# Nanobody substitutions against Citreimonas salinaria argininosuccinate lyase

Target, argininosuccinate lyase from Citreimonas salinaria: MTRLVLISCFSAVCLSTSALAQDTFTLDNNTGYTITAVFAAPSEDDDWGPNILGERIAHRETMEVTLDTETSGCMWDLRYEFSDGEFFEEYEVDVCRISGESYILE

Starting nanobody, numbered sequentially rather than by an antibody scheme: EVQLVESGGGLVQTGGSLRLSCTASGSSSLPDSMGWYRQVPGTQYELVAGILRNGITLYEDSVKGRFTISRDNAKNTLYLQMNSLKPEDTGMYYCAGSSGWGKKRSWGQGTQVTVSS

Computed backbone of the complex, before any changes:
Amino acid sequence: MTRLVLISCFSAVCLSTSALAQDTFTLDNNTGYTITAVFAAPSEDDDWGPNILGERIAHRETMEVTLDTETSGCMWDLRYEFSDGEFFEEYEVDVCRISGESYILE
Amino acid sequence: EVQLVESGGGLVQTGGSLRLSCTASGSSSLPDSMGWYRQVPGTQYELVAGILRNGITLYEDSVKGRFTISRDNAKNTLYLQMNSLKPEDTGMYYCAGSSGWGKKRSWGQGTQVTVSS
Repeated sequence: MTRLVLISCFSAVCLSTSALAQDTFTLDNNTGYTITAVFAAPSEDDDWGPNILGERIAHRETMEVTLDTETSGCMWDLRYEFSDGEFFEEYEVDVCRISGESYILE
Repeated sequence: EVQLVESGGGLVQTGGSLRLSCTASGSSSLPDSMGWYRQVPGTQYELVAGILRNGITLYEDSVKGRFTISRDNAKNTLYLQMNSLKPEDTGMYYCAGSSGWGKKRSWGQGTQVTVSS
């Protein structure tokens, strides 16, 4: 007999996530091209980090991107590479402000 | 390396138009990846439009259909045609770009756009 374990969320446990180390936004690829790599780095850093894309993002597909804003702050640069050999770089993205939102590349 | 200089900003009424220009010097060509950004003082930069080396364009949803980004590689100039301007388009507009691999982006100094109601 499975008991329903829906317990009232205790504020203390739920609020422990208030020490969020990261923010997440949705990348929506509406470019007509497949995104083959995504790189992110804090805006003050001199180098890109590793490719953070697990699977390619086809046209009209989305992917959640999660960045460590607690450690590195809110301002990030992003680099998108496409299947045709083109790339686009975006600078000074406030990841904290766009958390939970969709960013549409079209 | 490359130096970017914006121009074309100004004061315009709601519903009006402006054409921004961004000219590159110190290089024989525009950066491969370029975009227009805007900032209201005290806020973060916001990408408005991007353009790839091959001329394919990208737009933030709020400006799509009203703004047009373009590049003229022969003149080393990036443009932003802004139509149907709204007060919320007010801000300092910057062009930025980079080529190849590495975080060696270039920013212009900005040009002010003010849209009155």

Every structure and outcome here is a computed prediction, and none comes from measurement.

## 1. Positions 33 and 105

S to R at position 33 with R to K at position 105 — predicted call: far worse than the starting nanobody, which remains the parent. In the parent, CDR1 residue S33 rests against target F87 and hydrogen-bonds to the backbone of target E89, while CDR3 residue R105 forms salt bridges with target D77 and E92. The mutant cannot be placed reliably on the target. Arginine may be too bulky at 33, but the two substitutions are not separated.

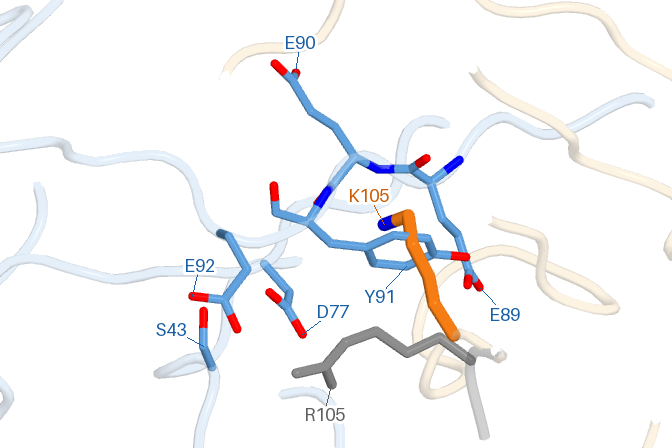
R to K at position 105, overlaid on the parent's pose, with the old side chain gray, the new one orange and target residues including D77, Y91 and E92 blue. Dashes in these pictures mark polar contacts in a single prediction; a bond that most other predictions lack is treated as absent in the text.

## 2. Position 33

Here's the takeaway for S to G at position 33: predicted binding deteriorates sharply. Glycine removes the side chain that meets target F87 and the E89 backbone, and no dependable complex emerges. The small polar serine probably helps hold CDR1 against this target strand, though glycine's extra flexibility could also hurt.

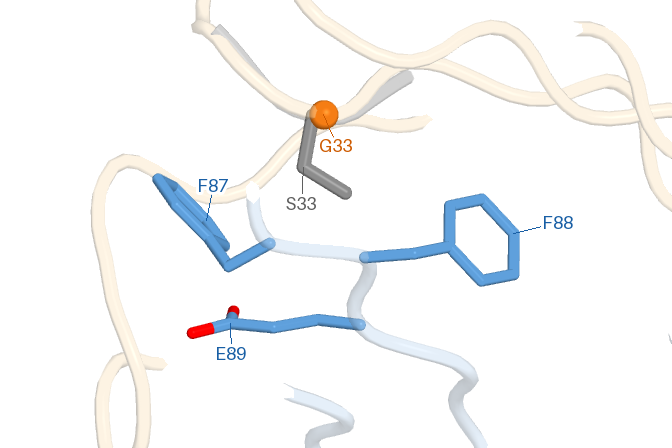
S to G at position 33, overlaid on the parent's pose beside target F87, F88 and E89.

## 3. Positions 98 and 105

What S to F at position 98 with R to H at position 105 does to predicted binding is reduce it greatly. The parent's CDR3 residue S98 hydrogen-bonds to target E89 and Y91, which a phenylalanine side chain cannot do. Histidine, short and mostly neutral, is unlikely to keep arginine's salt bridges. The mutant's placement is uncertain, and either change could be responsible.

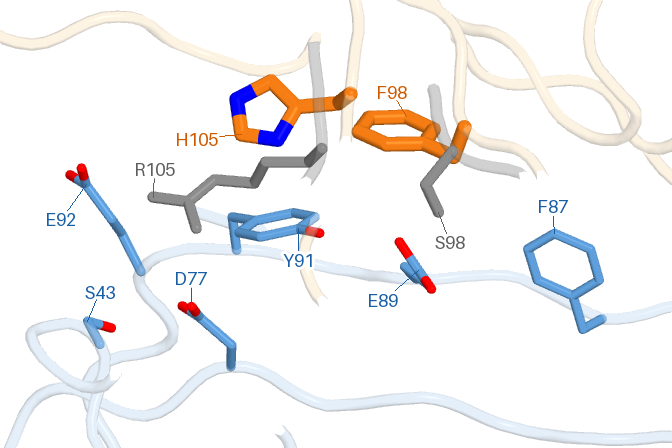
S to F at position 98 and R to H at position 105, near target D77, E89, Y91 and E92.

## 4. Positions 97 and 105

Grafting G to N at position 97 and R to T at position 105 onto the parent greatly loosens its predicted grip. Binder G97 in CDR3 only grazes target Y91, yet there may be little room for a side chain there. Threonine also removes the charge facing target D77 and E92. No trustworthy structure is available to distinguish these effects.

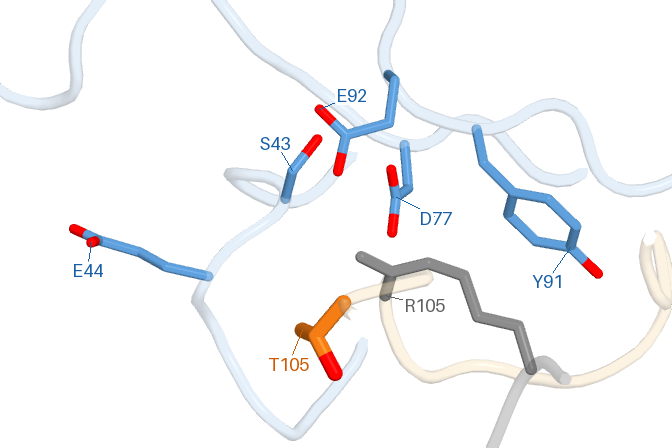
R to T at position 105, overlaid on the parent's pose near target S43, D77, Y91 and E92.

## 5. Positions 97, 101 and 105

G to R at position 97, W to L at position 101 and R to M at position 105 — predicted call: far worse. The parent's W101 lies against target F39, W48 and R79. The mutant shrinks that side chain, adds bulk at 97 and neutralizes 105, all within CDR3. It finds no convincing binding mode, and no single substitution can be blamed.

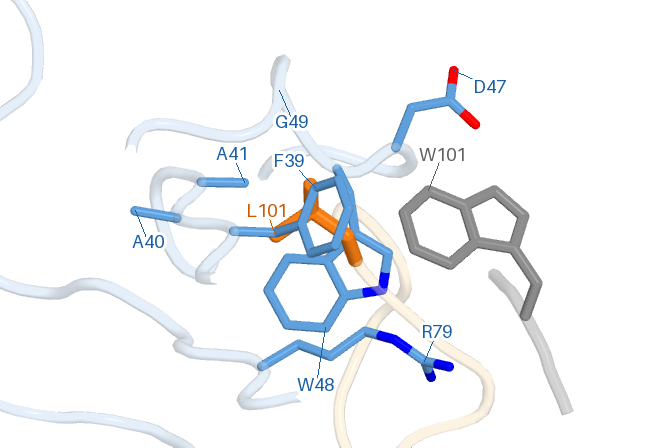
W to L at position 101, overlaid on the parent's pose near target F39, W48 and R79.

## 6. Position 105

Here's the takeaway for R to S at position 105: predicted binding improves, and this mutant becomes the parent. Serine stays against target Y91 but gives up the salt bridges to target D77 and E92 and the hydrogen bond to the target S43 backbone. Binder W107 also loses contact with target E92.

These losses do not explain the gain. Perhaps arginine crowds binder K103, which also pairs with target D77. Arginine is evidently dispensable here, which shifts suspicion toward the companion substitutions in the earlier mutants at 105, without clearing the replacements used there.

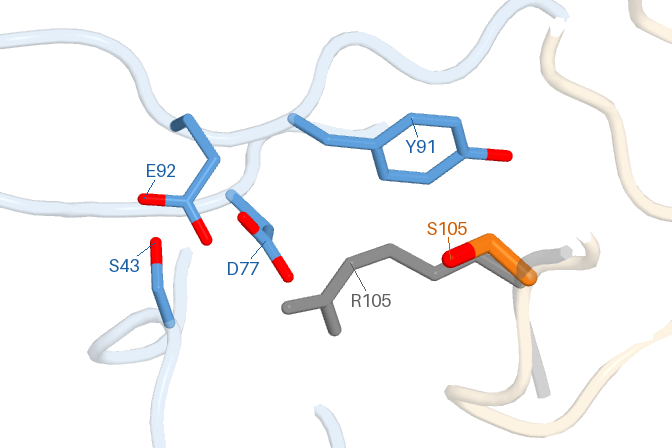
R to S at position 105, with target S43, D77, Y91 and E92.

## 7. Positions 98 and 103

Relative to the new parent, what S to V at position 98 with K to L at position 103 does is greatly reduce predicted binding. Binder K103 sits in an acidic pocket, pairing with target D77 and hydrogen-bonding to the backbone of target P42, S43 and D45. Leucine can do neither, and valine lacks the hydroxyl that S98 offers target E89 and Y91. Either loss could explain why the mutant has no reliable placement.

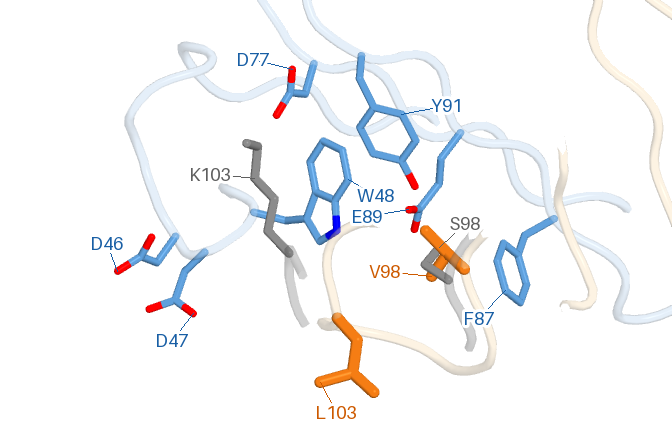
K to L at position 103 and S to V at position 98, near target D47, W48, D77, E89 and Y91.

## 8. Positions 34, 52 and 54

Grafting M to Q at position 34, L to W at position 52 and N to F at position 54 onto the parent severely weakens its modelled grip. In the parent's CDR2, L52 meets target F82, F87 and F88, and N54 hydrogen-bonds to target D84. Binder M34 just brushes target F88. Tryptophan may overfill the aromatic patch, and phenylalanine cannot supply the hydrogen bond, but the mutant's pose is too uncertain to check either idea.

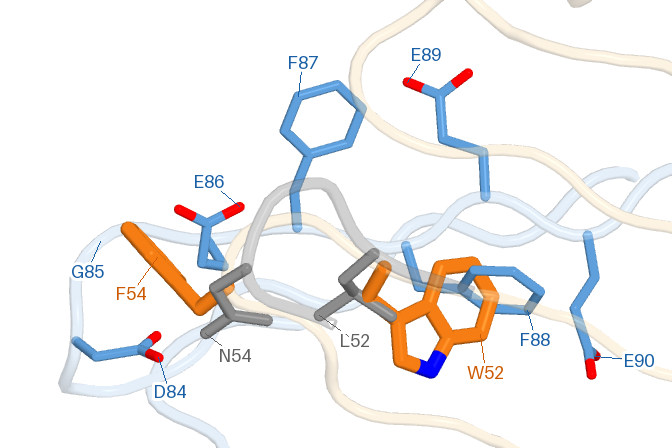
L to W at position 52 and N to F at position 54, overlaid on the parent's pose along target D84 to E90.

## 9. Positions 52 and 103

L to A at position 52 with K to R at position 103 — predicted call: far better. Both are carried forward. Alanine largely withdraws from the target's phenylalanines, while binder I56 gains contact with target T31 and F82, and binder T57 forms a backbone-to-backbone hydrogen bond with target E106. Some contacts lapse, including binder L47 with target F88.

Arginine keeps the salt bridge to target D77 and bonds to the backbone of target P42, D45 and D47. A smaller residue at 52 plausibly lets CDR2 settle more snugly, although neither substitution is tested alone.

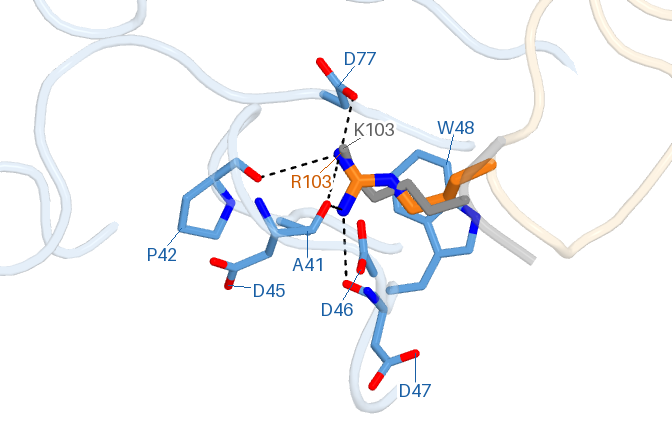
K to R at position 103, among target P42, D45, D46, D47, W48 and D77.

## 10. Positions 58 and 103

Here's the takeaway for L to V at position 58 with R to L at position 103: predicted binding deteriorates. V58 in CDR2 still touches target F88, Y103 and L105, but binder L103 makes no lasting contact. Hydrogen bonds from binder S98 to target Y91 and from the binder W101 backbone to target W48 also disappear, suggesting that CDR3 loosens when the acidic pocket is vacated.

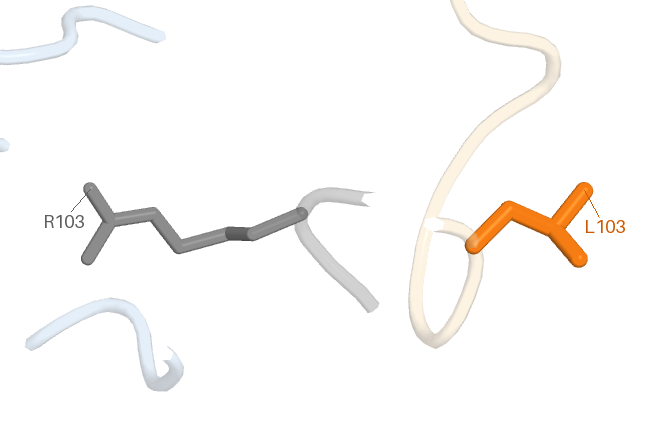
R to L at position 103, with the parent overlaid on the mutant's pose and no target residue near enough to draw.

## 11. Position 58

What L to V at position 58 does on its own to predicted binding is reduce it. Its neighbours remain target F88, Y103 and L105, so the contacts offer no direct explanation. The shorter valine may fill this hydrophobic patch less well. The previous mutant's decline therefore cannot be assigned to position 103 alone.

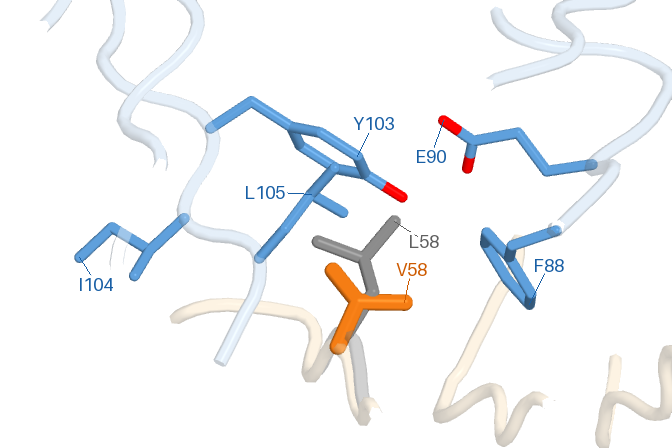
L to V at position 58, beside target F88, Y103 and L105.

## 12. Position 53

Grafting R to N at position 53 onto the parent leaves its predicted grip about the same, and the parent is kept. This CDR2 residue loses its salt bridge to target E86 but still lies against that side chain. The charge pair seems to add little, as is common when water competes for both partners.

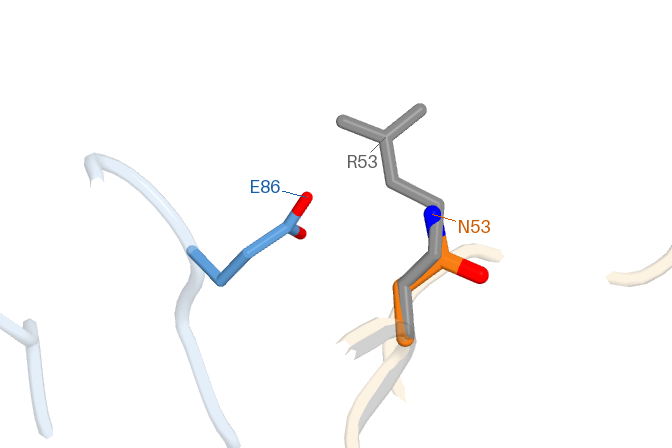
R to N at position 53, beside target E86.

## 13. Position 97

G to L at position 97 — predicted call: far worse. Like glycine, leucine only skims target Y91. Binder A52 and S98 gain packing against target F88 and E89 respectively, but the binder G100 backbone loses its hydrogen bond to target R79. A side chain at 97 may distort CDR3, which would also fit the mutants carrying asparagine or arginine here.

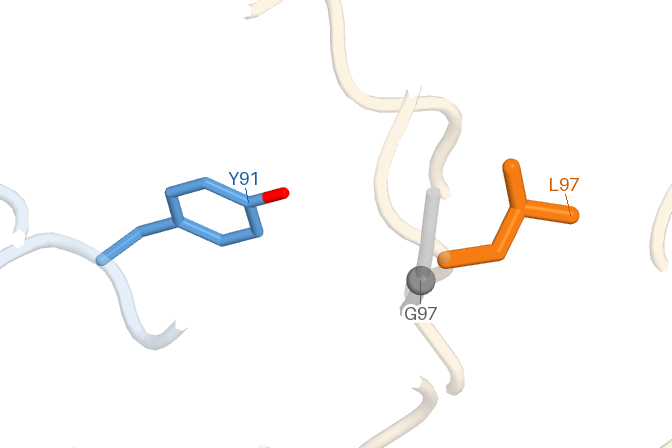
G to L at position 97, beside target Y91.

## 14. Positions 53, 56 and 103

Here's the takeaway for R to V at position 53, I to T at position 56 and R to E at position 103: predicted binding deteriorates steeply. Binder E103 holds no stable contact, and CDR3 loses hydrogen bonds to target W48, R79 and Y91. V53 gives up the salt bridge to target E86, while T56 trades target Y33 for target L105. Repulsion of glutamate by the acidic pocket is a likely cause, though it is not isolated.

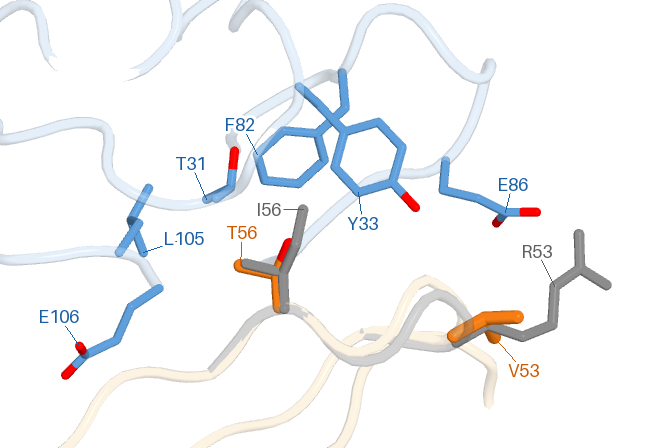
I to T at position 56 and R to V at position 53, with target T31, Y33, F82, E86 and L105.

## 15. Positions 50 and 51

What G to E at position 50 with I to Y at position 51 does to predicted binding is reduce it drastically. Both CDR2 residues make only glancing contact with target F88 in the parent, and the mutant has no well-defined pose. Glutamate may bring unwelcome bulk and charge near target F88 and E90, or tyrosine may disturb the nanobody's own packing.

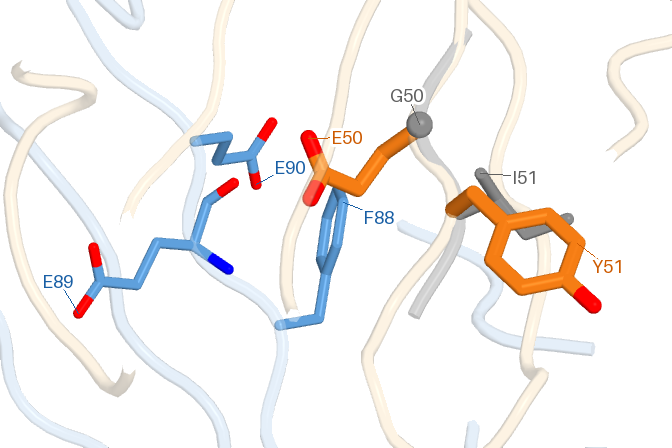
G to E at position 50 and I to Y at position 51, overlaid on the parent's pose near target F88, E89 and E90.

## 16. Positions 99, 101 and 103

Grafting S to N at position 99, W to D at position 101 and R to K at position 103 onto the parent improves its predicted grip, and all three are carried forward. Lysine keeps the salt bridge to target D77 and bonds to the backbone of target S43 and D45. N99, like the serine before it, hardly reaches target F87.

D101 gives up tryptophan's contacts with target F39, W48 and R79, and the hydrogen bonds from binder S98 to target Y91 and binder G100 to target R79 are lost. The contacts do not account for the improvement, but they suggest that tryptophan is unnecessary in this combination.

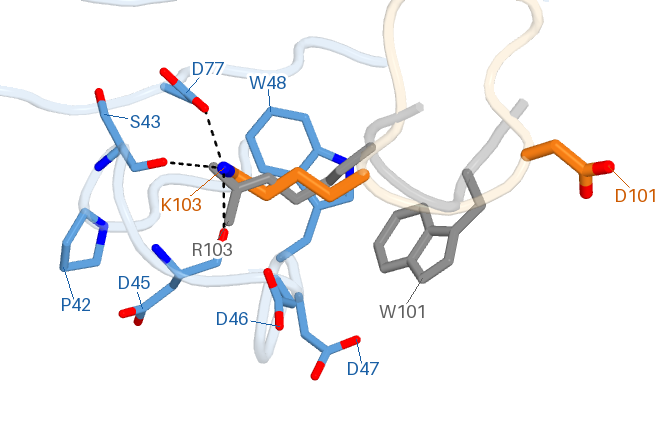
R to K at position 103 and W to D at position 101, with target S43, D45, D47, W48 and D77.

## 17. Positions 50, 58 and 105

G to W at position 50, L to S at position 58 and S to I at position 105 — predicted call: far worse. No credible complex forms in the model. Tryptophan may collide with target F88, serine would poorly cover the patch of target F88, Y103 and L105, and isoleucine adds bulk beside target Y91. Their separate effects are unknown, and the parent stands.

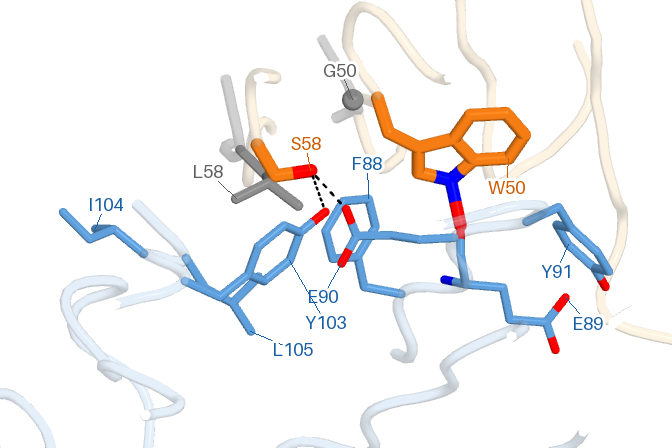
L to S at position 58 and G to W at position 50, near target F88, E90, Y103 and L105.

## The best design and what the predictions favor

The best design is mutant 16: EVQLVESGGGLVQTGGSLRLSCTASGSSSLPDSMGWYRQVPGTQYELVAGIARNGITLYEDSVKGRFTISRDNAKNTLYLQMNSLKPEDTGMYYCAGSNGDGKKSSWGQGTQVTVSS

It differs from the start by L to A at position 52, S to N at position 99, W to D at position 101 and R to S at position 105. It is predicted to bind far better, with a confidently modelled interface.

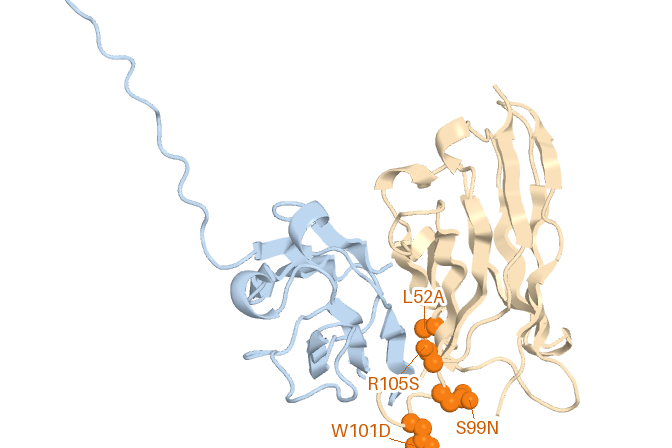
The whole final complex, with the target pale blue, the binder pale orange and side chains that differ from the start as orange spheres.

The predictions favor lysine or arginine at binder position 103, reaching target D77 and the backbone of the acidic loop around target D45. Along the target's F87 to Y91 stretch, they favor small polar residues: serine at 33, at 105 and, on less direct evidence, at 98. Binder Y37 and W107 also meet target Y91, though neither is varied. Against the target's hydrophobic surface, leucine at 58 is preferred to valine, and the best design pairs a small alanine at 52 with an isoleucine at 56 that covers target Y33 and F82.

The predictions argue against replacing glycine at 97 or serine at 33. From combined substitutions only, they also disfavor bulk at 50 and 52, hydrophobic residues at 98, and leucine or glutamate at 103. The salt bridges from binder positions 53 and 105 and the tryptophan at 101 appear dispensable, so a close fit with a well-placed positive charge seems to matter more than adding contacts.